Target, a RimI-like ribosomal protein S18 acetylase from Halomonas: MSQPQVGVWHASRAELARRGRLVRDLVREEQARQQGTLIQGINLEAYLDRILARDEFVLLEVEGRLCGFCAFYIHDLTLDSAFITLLLLAPEVRGCGLCRQVLAGVAEVARHRGFEYLTLWGRHDRVDTLRLYQRMGFRALASSDCGEVFMRMAIIERSPLAMTPVPAPAVS

Starting minibinder: MSEVEEFLEIVEKILKKNPSSSPIYQIARKYLEKAKEVHEKLNNSNLSDEEREKLKKKLSRLLSYLLAFIKSYMLTR

Here is the predicted structure of the unmutated complex.
């Protein structure tokens, strides 16, 4: 059997706008799956409105279906770090190395724009995910009493251009 | 530079860029300065085991607040 078709790319504003409902559905489904604990302290739809308007996105499609994304904040050039707002993969595509590919795409955007670091929040109880982040070069800088870990990775120059933007198959 | 120092530098950069007088920012500035003090004591003082443990717990609480502050900052930008 052939390998499933996978697309990972930095979405334009137009590409993101066309996929806005699908992005919201992924987050709503995961919020429900986590019984309200994925996004806390803010109304979920207000959160979605903000990140879709503000953040840049690397999208993951598998067999033409949106299966994940990373939303990241990269608009403050006076900081040396880009900030991952939300990294989300649908359950059926986890554990296949796709998280690494999505994060590599984010790092390449950040590197191209002159950022030195990428940051994210991890969770103590997600041991395999923390190990993945550490293998990519993320280091824990601080931890909270509620089990969140703030991590930072230095962005390595000479990243491959394999994530070069080519219009996604759904762009028409 | 230690991981805590790296983290506190990120917090400091954000606070210097944002001279807001809101209570959330004022508390963050206070906690940043206190976290620097506690971290320095842990690194540079002869402490009993009891004193060291109390300061470690205090630092953990200060860092937890500052982590929540950064997360809120990123969500409200």

The site lay mainly on the target's strands and neighboring loops. Binder helix 1 met target Leu141, Phe150 and charged residues including Asp80, Arg139 and Arg152. Helix 3 ran from target Asp145 past Trp121 toward Arg50 and Arg54.

All structures and outcomes were computed, not measured. Each mutant was built on and compared with the best design so far, called the template.

## Mutant 1

With L67K and R77Q, the binder was predicted to bind far worse. No reliable pose emerged. In helix 3, Leu67 had rested on target Ala142, Ser143, Ser144 and Phe150, plausibly a poor place for a charge. Loop residue Arg77 had touched target Tyr73.

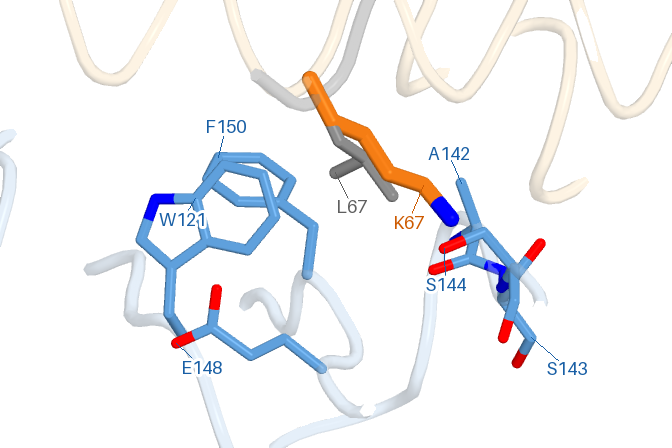
L67K near target Ala142, Ser144 and Phe150, with the old side chain gray, the new one orange and target residues blue. Dashes in these pictures mark polar contacts in a single prediction; the description keeps to bonds found in a majority of the models.

## Mutant 2

E6W and L67S were expected to hurt badly. In helix 1, Trp6 packed broadly, reaching target Tyr117 and Phe150, but lacked Glu6's salt bridges to target Arg139 and Arg152. Ser67 traded leucine's packing for a hydrogen bond to target Trp121. Either loss could have been responsible.

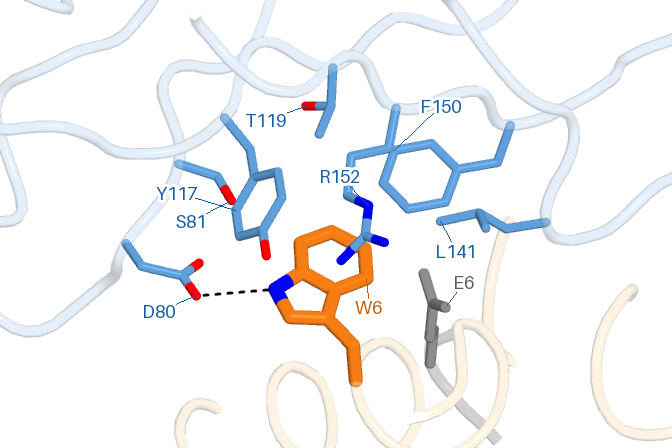
E6W near target Asp80, Tyr117 and Arg152.

## Mutant 3

After E6M and F7L, the modelled interface deteriorated sharply. Met6 touched both target arginines but could not pair with their charges. Phe7 had covered target Leu141, Ala142 and Phe150, whereas the smaller Leu7 reached only Phe150.

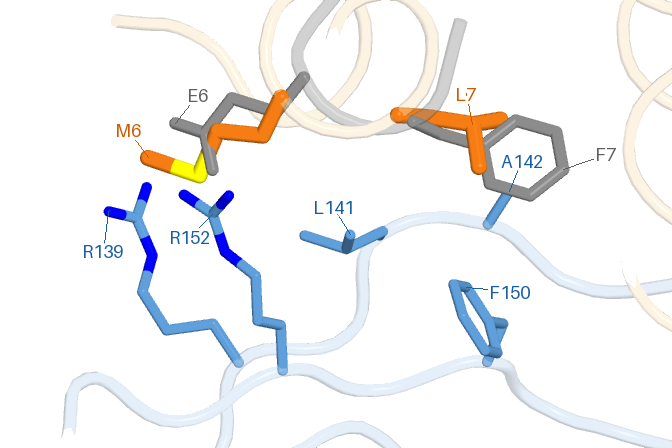
E6M and F7L near target Arg139, Leu141, Phe150 and Arg152.

## Mutant 4

E3L with E6Y was expected to make a much weaker binder. Leu3 kept Glu3's contact with target Leu141, and Tyr6 hydrogen-bonded to target Asp80 and Ser81. Both glutamates' salt bridges were gone, however, and the new bonds apparently did not compensate.

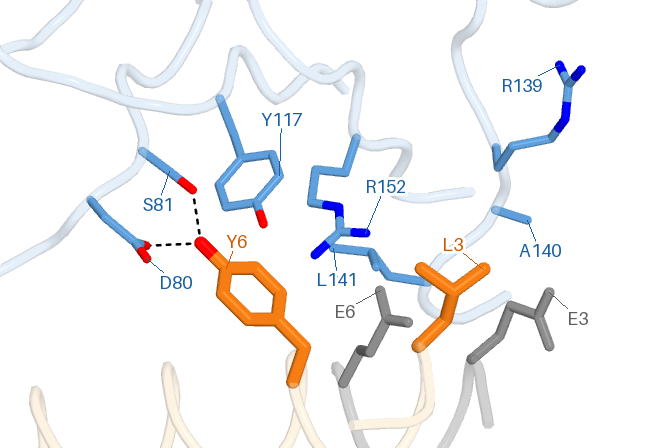
E6Y and E3L near target Asp80, Arg139 and Arg152.

## Mutant 5

The E3W and L75Y mutant was predicted to bind much worse. Its placement was uncertain, so new contacts could not be read. Large rings had replaced Glu3, which paired with target Arg139, and helix 3's Leu75, which lay against target Tyr47.

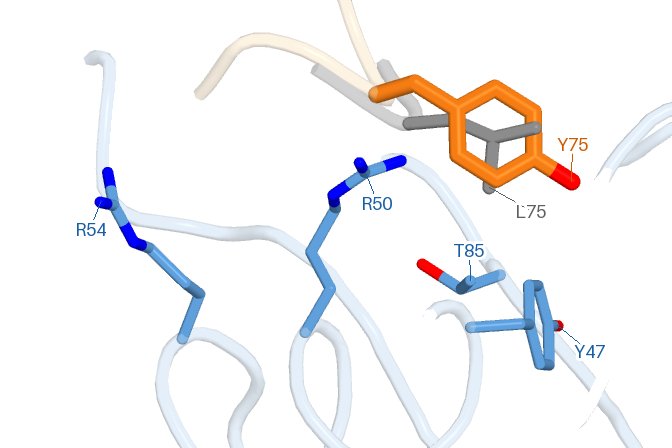
L75Y near target Tyr47, Arg50 and Arg54.

## Mutant 6

With S64N and R77Q, the modelled interface improved. In helix 3, Asn64 kept serine's hydrogen bond to the backbone of target Asp145 and added another to that residue, while binder Ser60 lost its own. The longer amide probably suited this acidic loop. Gln77 touched target Tyr73 as arginine had. Both edits entered the template.

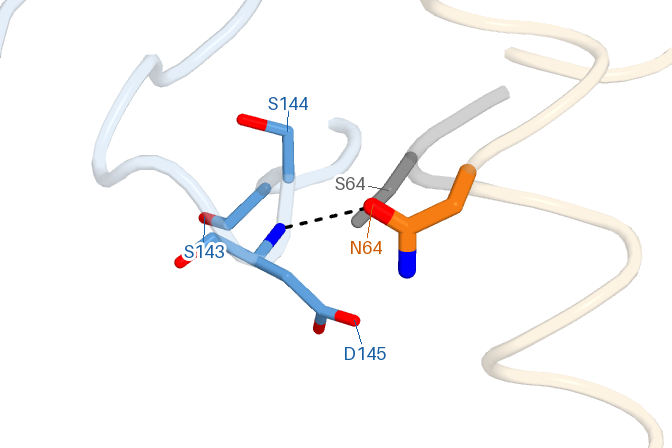
S64N near target Ser144 and Asp145.

## Mutant 7

F7I and K71Y were predicted to weaken binding. The binder adopted a different pose, with Ile7 leaving the target's Leu141 patch for its Leu77 and Leu79. Helix 3's Lys71 had packed on target Trp121 and paired with Glu148; Tyr71 instead met target Tyr73 and Phe83.

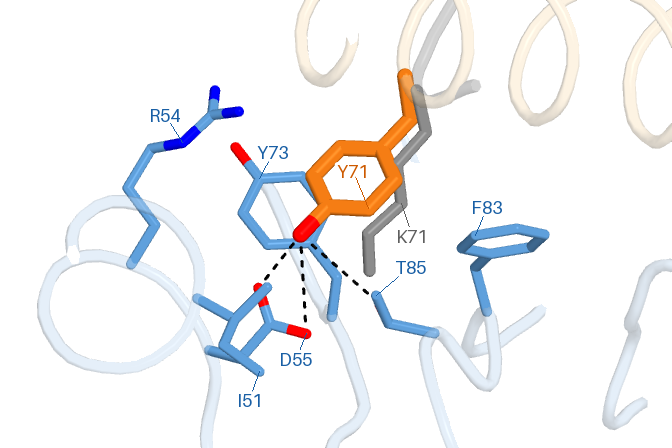
K71Y near target Tyr73 and Phe83, with the old binder laid onto the new pose.

## Mutant 8

K17H plus N64K gave a far weaker predicted binder. In helix 1, His17 touched target Thr78 just as lysine had. Lys64 formed a salt bridge with target Asp145 but lost asparagine's hydrogen bonds, suggesting that opposite charge alone was not enough there.

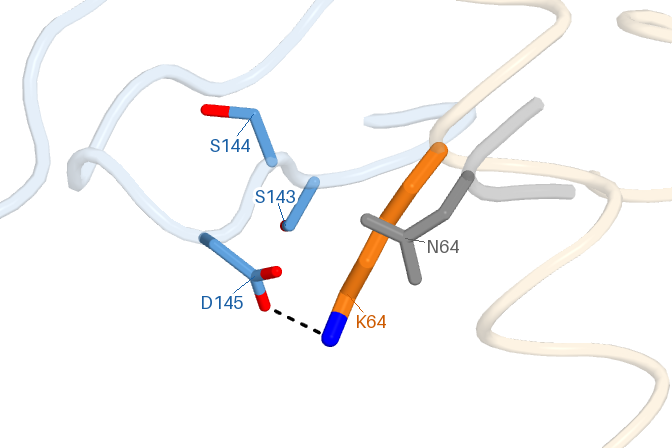
N64K near target Ser144 and Asp145.

## Mutant 9

E3Y and I10D were expected to do considerable harm. The model found no dependable pose. Tyrosine removed the charge that paired with target Arg139, and aspartate put a short, charged group where helix 1's Ile10 had packed against target Arg152.

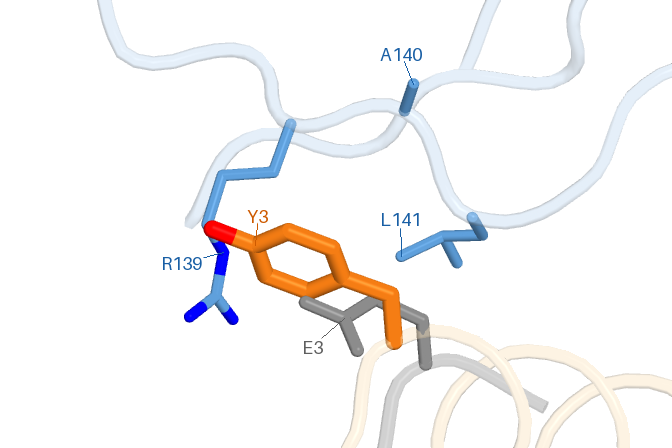
E3Y near target Arg139 and Leu141.

## Mutant 10

Carrying K13I and K71M, the binder was predicted to bind far worse. It could not be placed with confidence. Lys13 in helix 1 and Lys71 had paired with target Asp80 and Glu148 respectively, and neither hydrophobic replacement could do so.

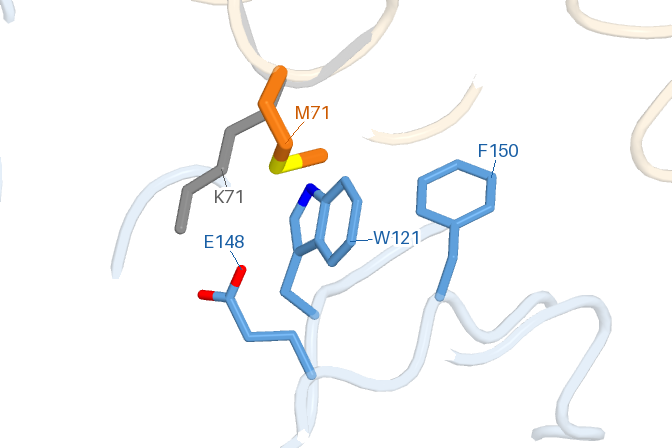
K71M near target Trp121 and Glu148, with the mutant laid onto the earlier design's pose.

## Mutant 11

I10E and L75I made the modelled interface deteriorate greatly. Glu10 gained a salt bridge to target Arg152 but sat close to the like-charged target Asp80, a possible source of repulsion. Ile75 lost leucine's packing on target Tyr47, although its backbone bonded to target Arg50 and Arg54.

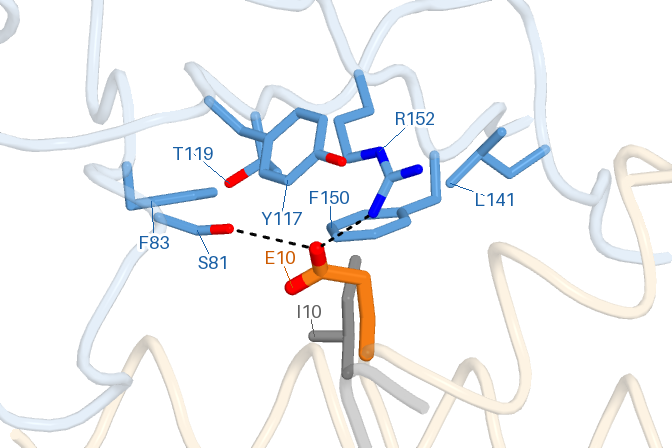
I10E near target Ser81, Phe150 and Arg152.

## Mutant 12

V4F with L67I was expected to be a much weaker binder. In helix 1, Phe4 only grazed target Leu141, like valine before it. Ile67 kept all of leucine's partners except target Phe150. These small contact changes did not explain so large a drop.

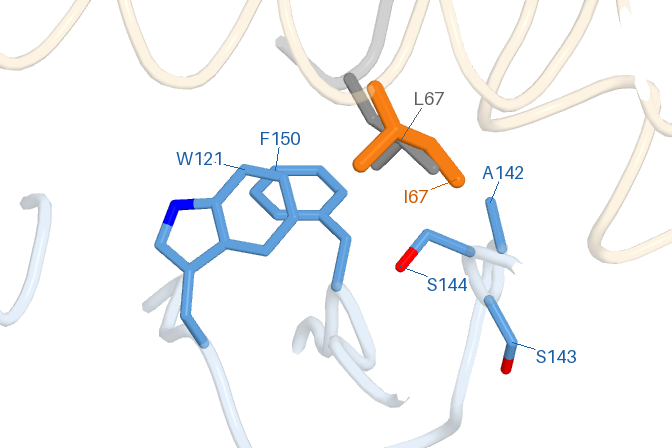
L67I near target Trp121, Ala142 and Phe150.

## Mutant 13

E6L and F7L were predicted to hurt binding severely. Leu6 retained packing on target Leu141 and Arg152 but neither salt bridge, and Leu7 again touched only target Phe150. As in mutant 3, charge pairing and aromatic coverage disappeared together.

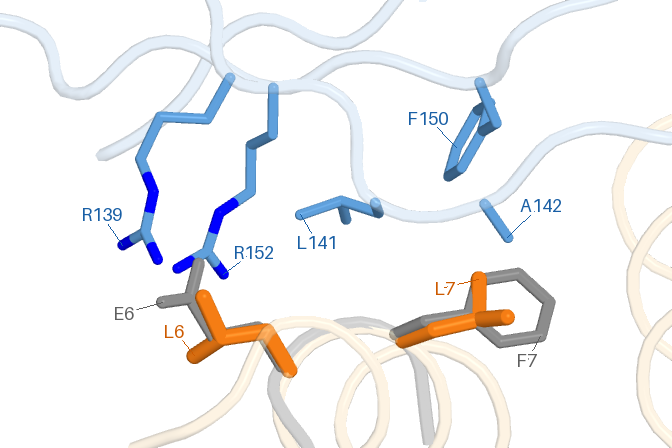
E6L and F7L near target Arg139, Leu141, Phe150 and Arg152.

## Mutant 14

Under F7Y and I70L, the modelled interface became far worse. Tyr7 kept all of phenylalanine's partners, and in helix 3, Leu70 added target Trp121 to isoleucine's contact with target Phe150. The contacts offered no explanation, though tyrosine's hydroxyl may have suited the nonpolar patch poorly.

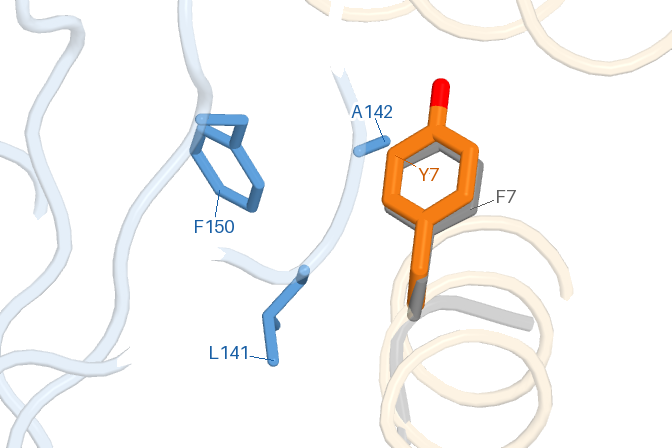
F7Y near target Leu141, Ala142 and Phe150.

## Mutant 15

I70L and M74H were expected to give a stronger binder. Leu70 again spanned target Trp121 and Phe150. Nearby, Met74 had touched target Tyr73 and Phe83 and bonded to Arg54 through its backbone. His74 instead packed on target Phe83 and Phe150 and hydrogen-bonded to Trp121, as a polar ring can. Both edits joined the template, and leucine's presence here pointed to F7Y as mutant 14's likelier liability.

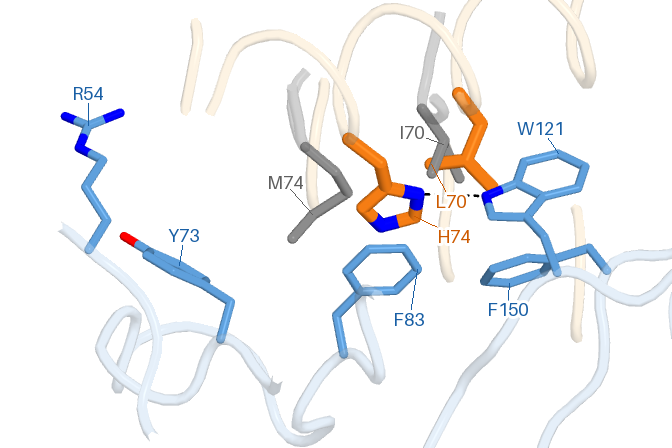
M74H and I70L near target Phe83, Trp121 and Phe150.

## Mutant 16

The pair E3Q and L70Q was predicted to bind much worse. Neutral Gln3 lost the salt bridge to target Arg139, and polar Gln70 kept target Phe150 but not Trp121. The pose shifted, and binder His74 lost its contacts with both of those rings.

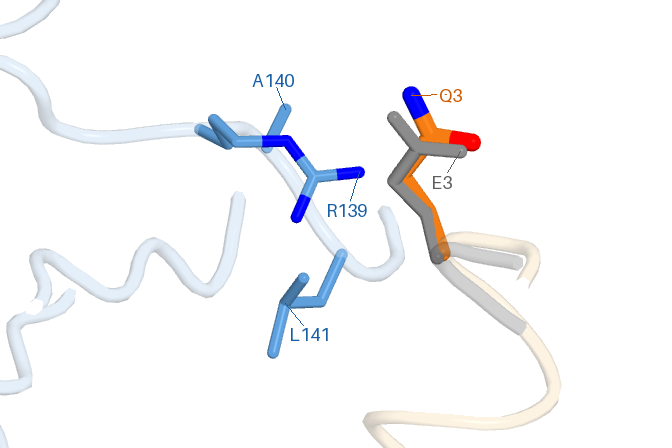
E3Q near target Arg139, Ala140 and Leu141.

## Mutant 17

I10H and I27K were expected to help. His10 kept isoleucine's packing on target Phe150 but not on Arg152. Position 27, in helix 2, had no consistent target contact before or after. The contacts left the gain unexplained, and both edits passed into the template.

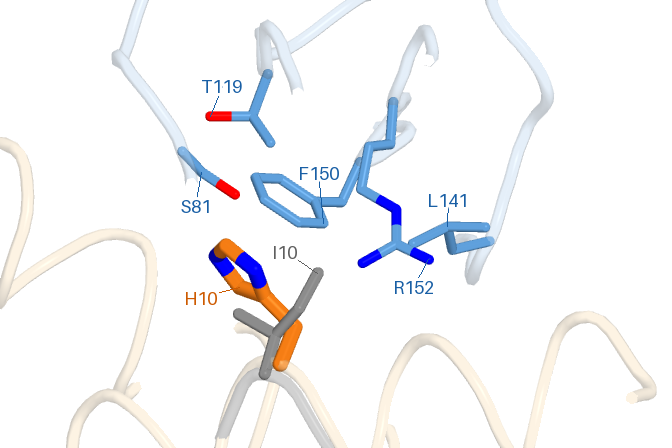
I10H near target Phe150 and Arg152.

## Mutant 18

K13L and L75K produced a much weaker predicted binder. Leu13 packed on target Leu79 and Asp80 but gave up the salt bridge to the latter. Lys75 lost the backbone hydrogen bond to target Arg50 and only brushed Arg50 and Arg54, whose positive charges may have repelled it.

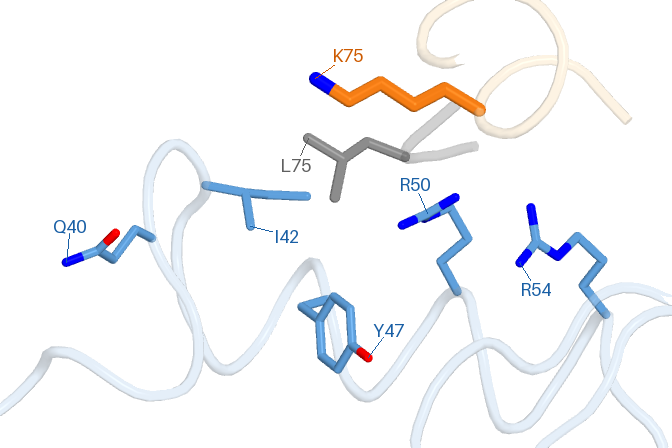
L75K near target Arg50 and Arg54.

## The final design

Mutant 17 was the best overall, carrying I10H, I27K, S64N, I70L, M74H and R77Q. Its interface was modelled with confidence, and it was predicted to bind far better than the start.

Final sequence: MSEVEEFLEHVEKILKKNPSSSPIYQKARKYLEKAKEVHEKLNNSNLSDEEREKLKKKLSRLLNYLLAFLKSYHLTQ

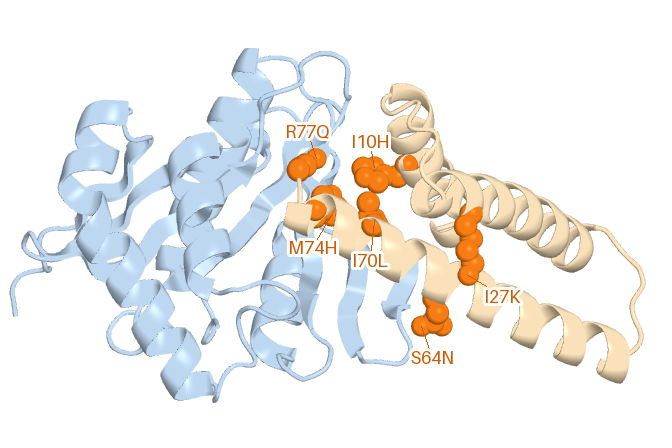
The final complex, with the target pale blue, the binder pale orange and side chains differing from the start as orange spheres.

## What the target wanted

Edits always came in pairs, so preferences at single positions remained inferences. On binder helix 1, the predictions favored Glu3 and Glu6 facing target Arg139 and Arg152, Phe7 over target Leu141, Ala142 and Phe150, and Lys13 and Lys17 opposite target Asp80 and Asp76. His10 was accommodated against target Phe150.

On helix 3, they favored Asn64's amide for hydrogen bonding to target Asp145, nonpolar Leu67 and Leu70 against target Trp121, and Lys71 paired with target Glu148. His74 supplied both packing and a hydrogen bond among the target's aromatic rings, and Leu75 was best kept beside target Arg50.

The predictions disfavored trading salt bridges for neutral side chains, placing an acid at position 10 or lysine at 64, 67 or 75, and replacing Phe7 or Leu67, even with close relatives.